The starting design is a 121-residue nanobody that sits against an HMA domain-containing protein, holding the target's C-terminal loop and reaching onto the neighbouring strands.

Target sequence: MKKVMKIEGMSCGHCQARVEKALSEINGVTAKVNLGKKEAVIEYSSDIKDDVFVNAVTEAGYEVVSIAEKKGLFGR

Starting design: ELQLVESGGGLVQAGGSLTVSCAASGSLSSIDSLGWSRQAPGKERELVAEIDDDGDPNYADTVKGRFTISRDNAKNTLYLQMNSLKPEDTAMYYCAALVLNLVTGLDTIYWGQGTQVTVSG

Predicted complex (target, then binder):
Amino acid sequence: MKKVMKIEGMSCGHCQARVEKALSEINGVTAKVNLGKKEAVIEYSSDIKDDVFVNAVTEAGYEVVSIAEKKGLFGR
Amino acid sequence: ELQLVESGGGLVQAGGSLTVSCAASGSLSSIDSLGWSRQAPGKERELVAEIDDDGDPNYADTVKGRFTISRDNAKNTLYLQMNSLKPEDTAMYYCAALVLNLVTGLDTIYWGQGTQVTVSG
């Protein structure tokens, strides 16, 4: 299962690492940040509410613009 | 505007292999997911494979273990390696690109013109 989060305030590699760490501290969660897109892709294995992801990022000091299911071509 | 051009289709014997390619007119880095769909005569178009911007592939059950999707970002090219081909794999194969807009929700799918794959025998 994957979510994609649009994040403002990430400007450098330190920001990427902080967001990835904050999300990865959630049990069963891995995350990759794309600085150019200002997005984090969150992969998770259990039913986790969006608020858990959003709060981790906002508490790390970054603004969450949106979060949605990362639907690909199959989800259409 | 992104353009997609497929190539590599042809006639192949059952049990054979074929690779089809899709060249993009721009960088793949802006594309959220790339995929291959196919349409056989009289049937609806069906998605057979996709690969996201992390390189994670996903396949239809009908092709799992036989088809491999890959992308080469340096060449802006998407590939589908098709092995153990069956007559039921005969179809026009279309490349697709998904661009998400997370602010508006107005996602866009770009399609190529297709390349014919015919499996005989």
């Amino acid at each position: 299962m994957k979510k994609v989060m649009k994040i403002e305030g990430m400007s450098c590699g330190h920001c990427q690492a902080r967001v990835e760490k904050a999300l990865s501290e959630i049990n069963g969660v891995t995350a990759k940040v794309n600085l150019g897109k200002k997005e984090a892709v969150i992969e998770y294995s259990s039913d986790i509410k969006d608020d858990v992801f959003v709060n981790a990022v906002t508490e790390a000091g970054y603004e969450v613009v949106s979060i949605a299911e990362k639907k690909g071509l199959f989800g259409r | 505007e992104l353009q997609l051009v497929e190539s590599g289709g042809g006639l192949v014997q059952a049990g054979g292999s074929l690779t089809v390619s899709c060249a993009a007119s721009g960088s793949l880095s802006s594309i959220d997911s790339l995929g291959w769909s196919r349409q056989a005569p009289g049937k609806e178009r069906e998605l057979v494979a996709e690969i996201d911007d992390d390189g994670d592939p996903n396949y239809a059950d009908t092709v799992k273990g036989r088809f491999t999707i890959s992308r080469d970002n340096a060449k802006n090219t998407l590939y589908l390696q098709m092995n153990s081909l069956k007559p039921e794999d005969t179809a026009m194969y279309y490349c697709a690109a998904l661009v998400l807009n997370l602010v508006t929700g107005l996602d866009t799918i770009y399609w190529g013109q297709g390349t014919q794959v015919t499996v005989s025998g």

Residues are numbered sequentially along each chain, not by an antibody scheme. All structures and outcomes here are computed predictions, and none has been tested by experiment.

The target's Gly72, Leu73 and Phe74 rest on a surface formed by the binder's Leu47, Glu50, Asn58, Ala60, Ala96, Leu98 and Ile109. Binder Leu102, in CDR3, lies on the strands. Around these contacts, binder aspartates form salt bridges with the target's Lys2, Lys37, Lys70 and Arg76. Each design mutates the baseline, meaning the best binder so far, and is compared with it.

Q: In CDR1, Ser33 only grazes target Gly72 and Leu73. What does p.Ser33Leu do?

A: Predicted affinity is lower, so the baseline stays. No reliable pose emerges, but leucine may be too bulky this close to the target loop.

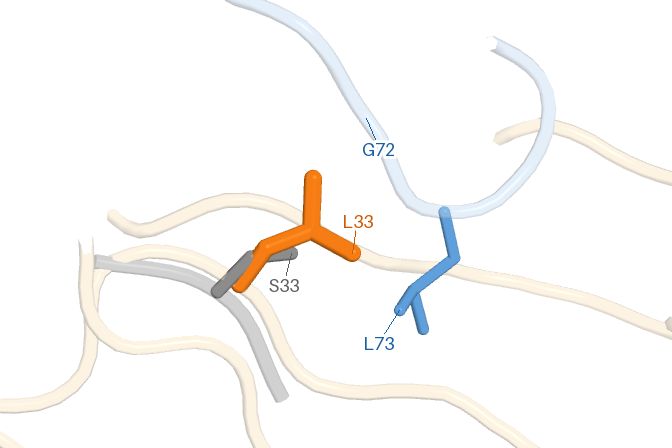
The p.Ser33Leu site, with the old side chain gray, the new one orange, and target Gly72 and Leu73 blue. Each close-up shows one of several predicted models, with close polar atoms joined by dashes; the description keeps to bonds found in a majority of the models.

Q: Asp32, also in CDR1, forms a salt bridge with target Lys37 but lies near the like charge of Glu39. How does p.Asp32Thr fare?

A: The calculation disfavors it and cannot place the binder with confidence. In this setting, losing the salt bridge may cost more than relieving the repulsion gains.

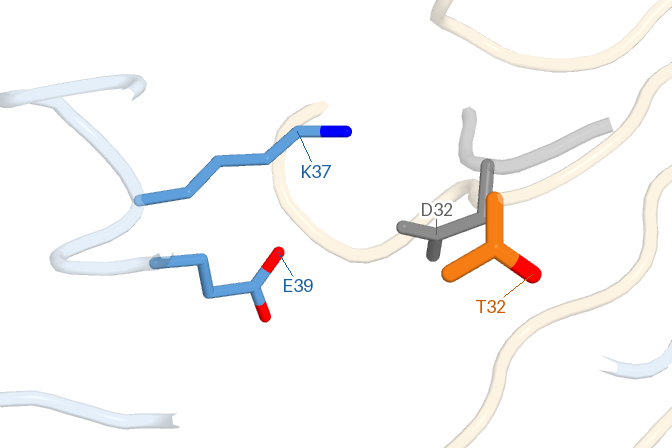
The p.Asp32Thr mutation beside target Lys37 and Glu39.

Q: Asp107 in CDR3 pairs with target Arg76. What follows from p.Asp107Tyr?

A: Predicted binding is weaker, and the pose is uncertain. Tyrosine cannot keep the salt bridge, and on its own apparently does not make up for it.

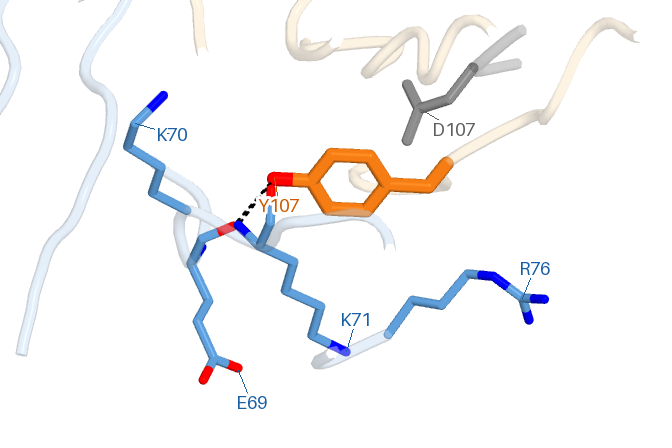
The p.Asp107Tyr mutation with target Glu69, Lys70, Lys71 and Arg76.

Q: Binder Leu102 packs against target Val4, Lys6 and Glu39, and its backbone hydrogen-bonds to Ser66. Binder Asp32 pairs with target Lys37. What about p.Asp32Tyr/p.Leu102Ala?

A: This design is expected to be a weaker binder. It has no dependable pose, and the cause could be the lost charge, the reduced packing or both.

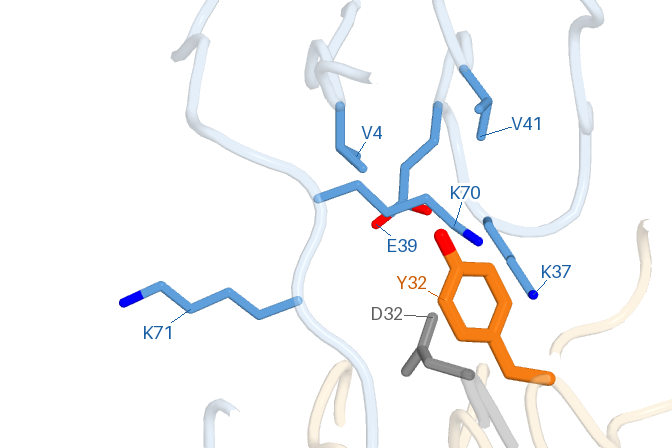
The p.Asp32Tyr site, with target residues including Lys37, Glu39 and Lys70.

Q: Gly35 in CDR1 lightly touches target Leu73, while binder Leu102 lies on the strands. How does p.Gly35Tyr/p.Leu102Ser compare?

A: Predicted affinity is far lower, with no trustworthy pose. Tyrosine might crowd target Leu73, and serine offers little nonpolar surface, but the two effects cannot be separated.

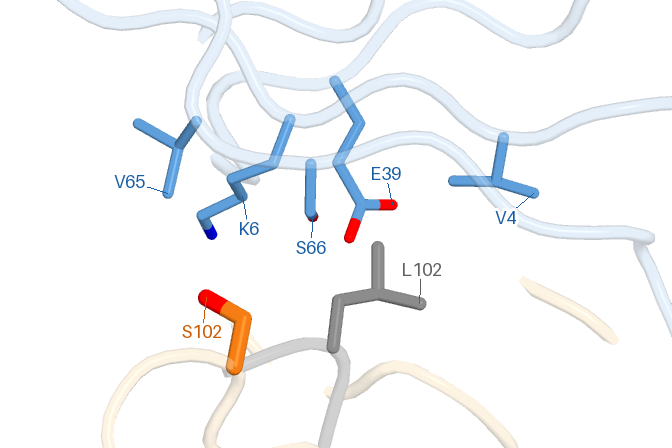
The p.Leu102Ser mutation near target Val4, Lys6, Glu39, Val65 and Ser66.

Q: Binder Ser33 skims target Gly72 and Leu73, Asp52 in CDR2 pairs with target Lys2, and Ile109 in CDR3 leans on target Leu73. What happens with p.Ser33Trp/p.Asp52Trp/p.Ile109Val?

A: The calculation strongly disfavors it and settles on no clear pose. Two tryptophans may overfill the space beside the loop, although the shorter valine could also contribute.

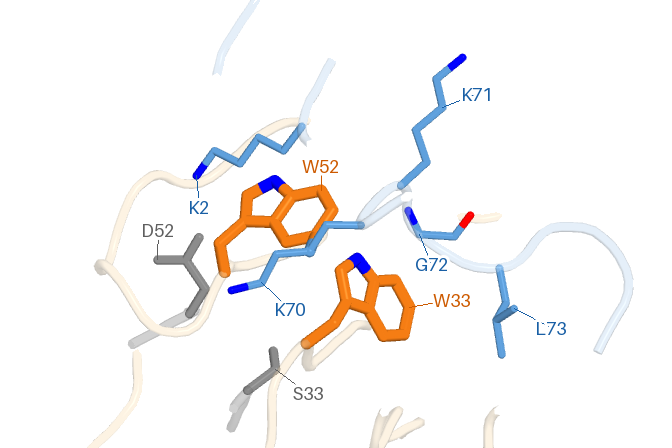
The p.Asp52Trp and p.Ser33Trp mutations with target Lys2 and Lys70 through Leu73.

Q: Binder Asp32 and Asp107 pair with target Lys37 and Arg76 respectively, and binder Leu102 covers the strands. What comes of p.Asp32Thr/p.Leu102Ile/p.Asp107Tyr?

A: Predicted binding is stronger, and this design becomes the baseline. Tyr107 hydrogen-bonds to the backbone of target Glu69 and Lys71 and packs against Lys70 and Lys71, whose long aliphatic stems suit an aromatic ring. Ile102 keeps leucine's contacts, and Thr32 brushes the same two lysines. Binder Leu100 gains packing with target Ala68, binder Leu98 leaves target Arg76, and binder Asp56 is no longer near the like charge of target Glu43.

Two of these mutations are disfavored singly, so the gain may depend on the combination. Isoleucine is never tried alone and cannot take the credit.

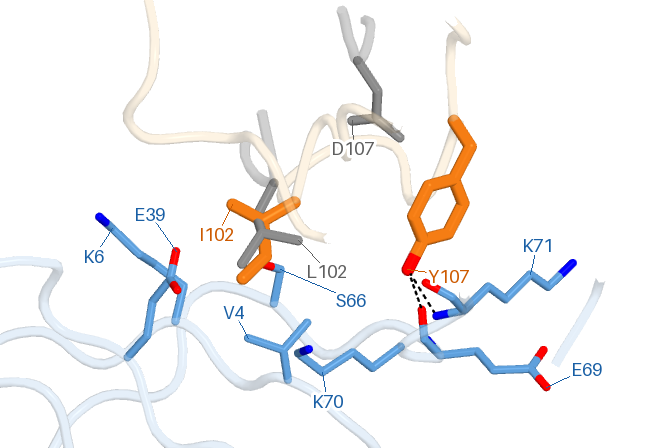
The p.Leu102Ile and p.Asp107Tyr mutations with target Val4, Lys6, Glu39, Ser66 and Glu69 through Lys71.

Q: Leu98 in CDR3 now rests against target Lys71, Gly72 and Leu73. What is the effect of p.Leu98Arg?

A: A much weaker binder is expected, and its placement is unresolved. Arginine probably fits poorly because it brings positive charge into a nonpolar contact beside a lysine.

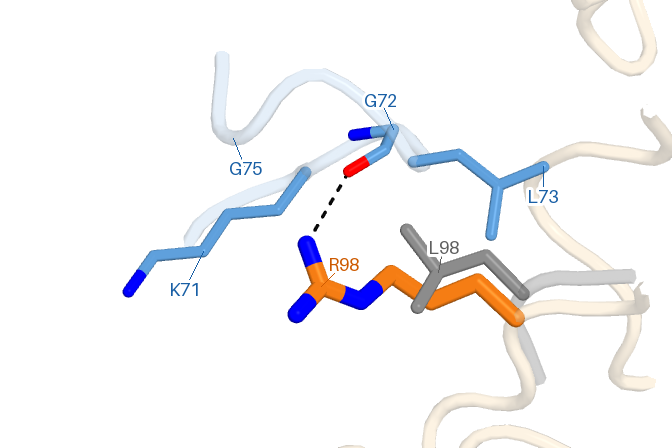
The p.Leu98Arg mutation with target Lys71, Gly72, Leu73 and Gly75.

Q: Binder Ser33 just reaches target Gly72 and Leu73, and binder Ile102 sits on target Val4, Lys6 and Glu39. Where does p.Ser33Gly/p.Ile102Leu lead?

A: To far lower predicted affinity, without a reliable pose. Glycine may loosen CDR1, or Thr32 and Tyr107 may work less well with leucine at 102.

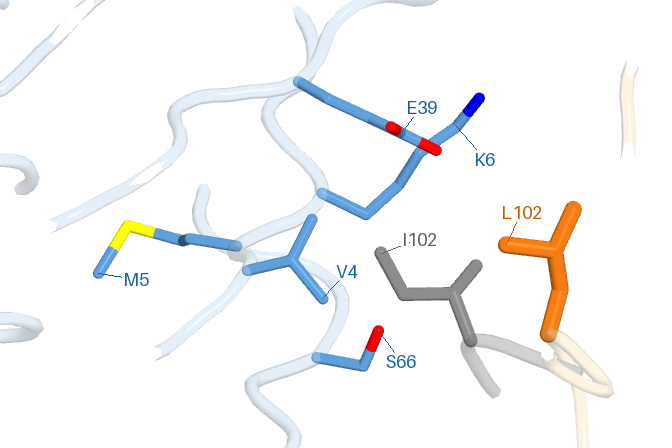
The p.Ile102Leu variant laid onto the earlier design's pose, with target Val4, Met5, Lys6, Glu39 and Ser66.

Q: Given the same light contact of binder Ser33 with the target loop, what does p.Ser33Pro give?

A: Predicted binding is weaker. Proline does pack against target Gly72 and Leu73, but binder Glu50 loses its hydrogen bond to the target's Phe74 backbone, and binder Ile102 loses packing with target Glu39. The rigid ring seems to gain local contact by disturbing the wider fit.

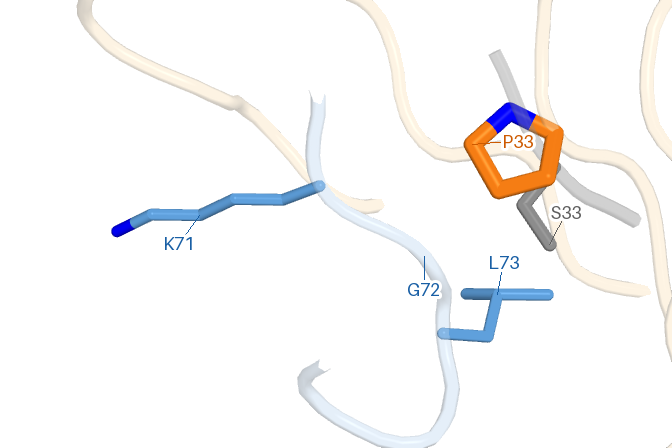
The p.Ser33Pro mutation beside target Lys71, Gly72 and Leu73.

Q: Binder Asp52 pairs with target Lys2, and binder Tyr107 holds the target's Glu69 to Lys71 stretch. How does p.Asp52Ala/p.Tyr107Ala turn out?

A: It is disfavored by the calculation. Neither alanine keeps a steady contact, and binder Leu100 comes off target Ala68. Losing the tyrosine's packing and hydrogen bonds is a plausible cause, though it is not isolated.

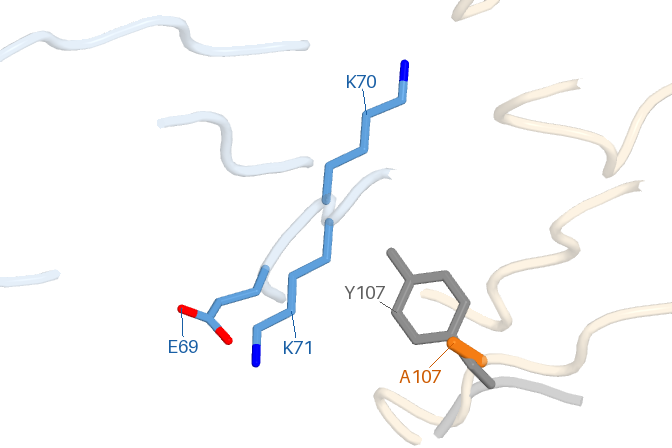
The p.Tyr107Ala mutation with target Glu69, Lys70 and Lys71.

Q: Ser30 in CDR1 has no consistent target contact, while binder Asp52 has its salt bridge to target Lys2. What about p.Ser30Gly/p.Asp52Leu?

A: Predicted affinity is far higher, and both mutations join the baseline. Gly30 makes no steady contact and Leu52 only grazes target Gly72, but binder Ser33 now packs against target Gly72 and Leu73. Binder Asp53 loses its salt bridge to target Lys37, and binder Tyr107 its packing with target Lys70.

These contacts hardly explain so large a gain. Removing a charge beside the loop may let it settle, or glycine may let CDR1 adjust.

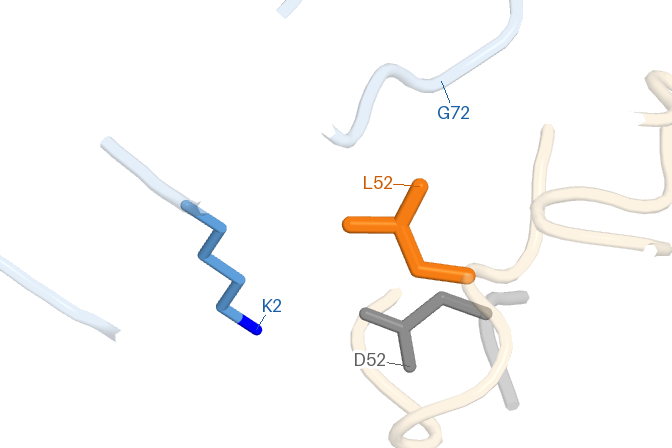
The p.Asp52Leu mutation with target Lys2 and Gly72.

Q: Binder Ile102 still covers target Val4, Lys6 and Glu39. What does p.Ile102Ala change?

A: The design is expected to be a weaker binder. Alanine keeps the contacts with target Lys6 and Glu39 and the backbone bond to Ser66, but no longer reaches Val4. Binder Leu100 picks up that valine, apparently without fully compensating.

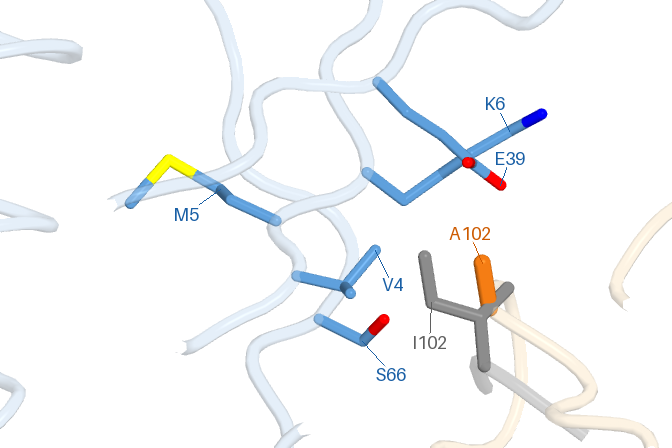
The p.Ile102Ala mutation over target Val4, Met5, Lys6, Glu39 and Ser66.

Q: In this baseline, binder Thr32 hydrogen-bonds to the target's Lys71 backbone, and binder Asp54 pairs with target Lys2. Binder Tyr107 bonds to the backbone of target Glu69 and Lys71. How does p.Thr32Trp/p.Asp54Glu/p.Tyr107Gln fare?

A: Predicted binding is much weaker, and no dependable pose results. Added bulk at 32 and loss of the ring at 107 could both upset the hold on target Lys71, and the longer acid may matter too.

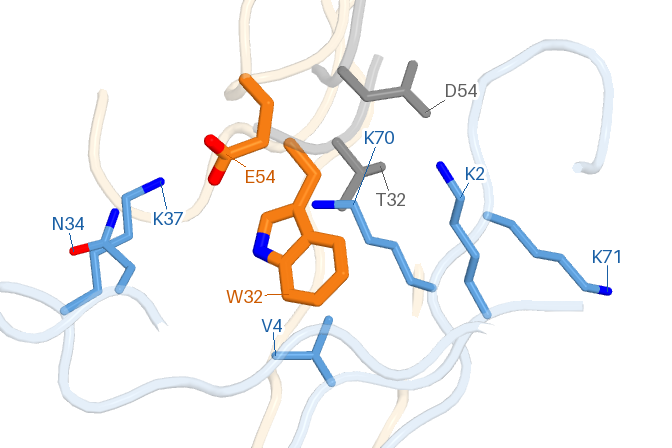
The p.Thr32Trp and p.Asp54Glu mutations amid target residues including Lys2, Lys37, Lys70 and Lys71.

Q: Asn58 in CDR2 lies against target Phe74, and binder Ile102 against the strands. What follows from p.Asn58Trp/p.Ile102Phe?

A: The calculation heavily disfavors the pair and leaves the pose in doubt. One or both sites may lack room for an aromatic ring.

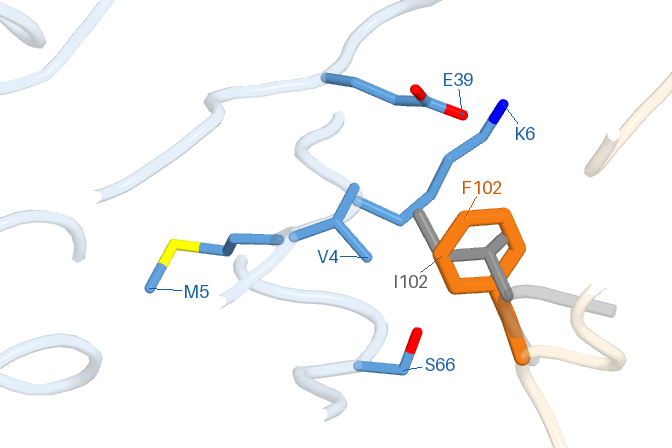
The p.Ile102Phe mutation with target Val4, Met5, Lys6, Glu39 and Ser66.

Q: Asp53 in CDR2 pairs with target Lys70, binder Leu98 contacts target Gly72 and Leu73, and binder Ile102 covers the strands. What happens with p.Asp53Glu/p.Leu98Asn/p.Ile102Gly?

A: Predicted affinity is lower, despite new polar contacts. Glu53 pairs with target Lys37 and Lys70, while Asn98 keeps the packing and bonds to the backbone of target Lys71 and Gly72. Binder Ser33 trades its packing for a bond to the target's Leu73 backbone. Gly102 retains only the bond to target Ser66, and binder Leu100 picks up target Val4. The lost packing probably outweighs the polar gains, since polar groups must shed water to pair.

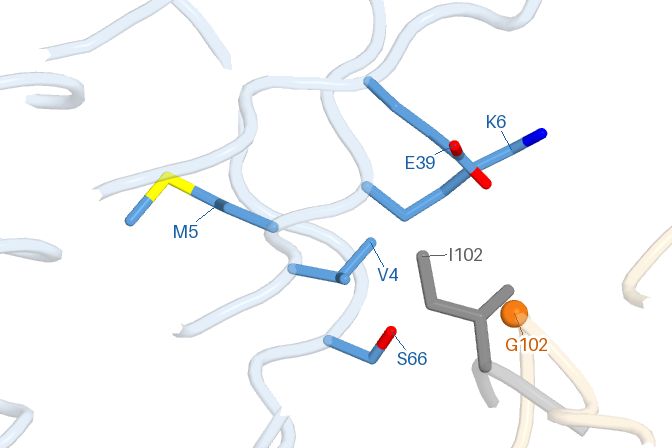
The p.Ile102Gly mutation by target Val4, Met5, Lys6, Glu39 and Ser66.

Q: With binder Asn58 resting on target Phe74, how does p.Asn58Gln compare?

A: Weaker binding is predicted. Glutamine packs against the same ring, so the contacts do not explain the difference.

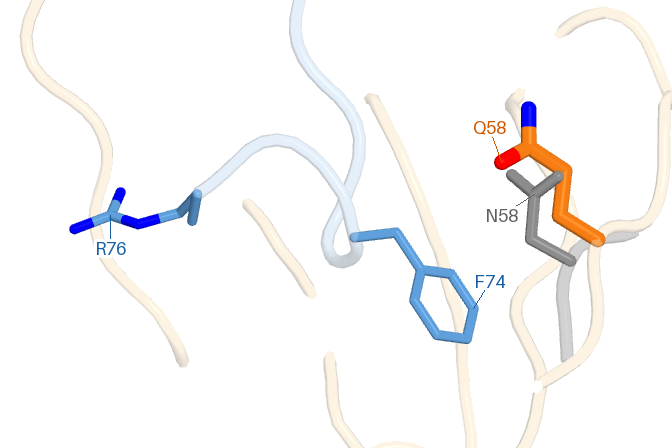
The p.Asn58Gln mutation near target Phe74 and Arg76.

Q: Val103 in CDR3 makes glancing contact with target Ser66. What does p.Val103Leu do?

A: The design is expected to be a stronger binder and becomes the baseline. Leucine lightly touches both Val65 and Ser66 on the target. Its longer reach may cover more of the strand, though such faint contacts are thin evidence.

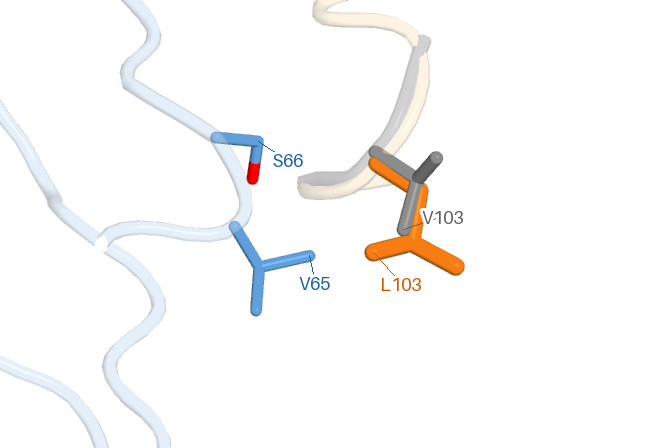
The p.Val103Leu mutation beside target Val65 and Ser66.

That design is the best overall, carrying p.Ser30Gly/p.Asp32Thr/p.Asp52Leu/p.Leu102Ile/p.Val103Leu/p.Asp107Tyr. Its predicted affinity is far higher than the starting design's, and its interface is modelled with confidence.

Final design: ELQLVESGGGLVQAGGSLTVSCAASGSLSGITSLGWSRQAPGKERELVAEILDDGDPNYADTVKGRFTISRDNAKNTLYLQMNSLKPEDTAMYYCAALVLNILTGLYTIYWGQGTQVTVSG

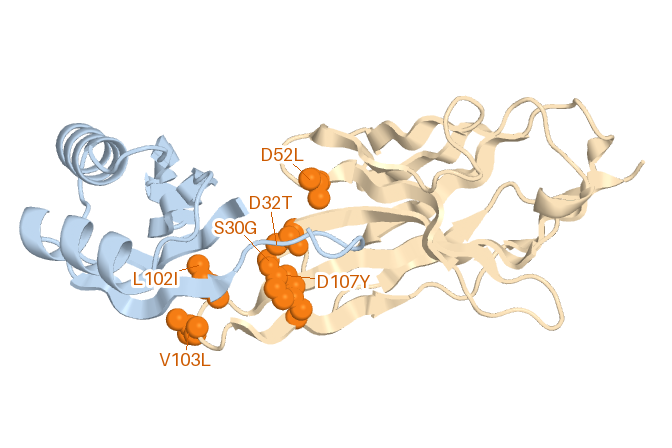
The whole final complex, with the target pale blue, the binder pale orange, and side chains that differ from the start as orange spheres.

For this target, the predictions favor a binder that holds both the C-terminal loop and the adjacent strands. Target Gly72, Leu73 and Phe74 call for a close, largely nonpolar cradle, built from binder Leu47, Ala96, Leu98 and Ile109, edged by Ser33 and Asn58, with Glu50 bonding to the loop's backbone. On the strands, a medium aliphatic side chain is favored at binder position 102, where isoleucine reaches target Val4 and its backbone bonds to target Ser66. Binder leucines at 100 and 103 flank it.

Binder Thr32 and Tyr107 supply hydrogen bonds to the target backbone around Lys71, but they are favored when introduced together with Ile102, not singly. Binder Gly30 and Leu52 are likewise favored as a pair. Aspartates at binder positions 53 and 54 meet target Lys70 and Lys2, although several starting salt bridges prove dispensable.

The predictions argue against arginine at binder position 98, trimming 102, and the replacements tried for Ser33 and Asn58. Large aromatics at 32, 33, 35, 52, 58 or 102 also warrant caution, though they appear only in combinations. Extra polar contacts are not favored here when they come at the expense of packing.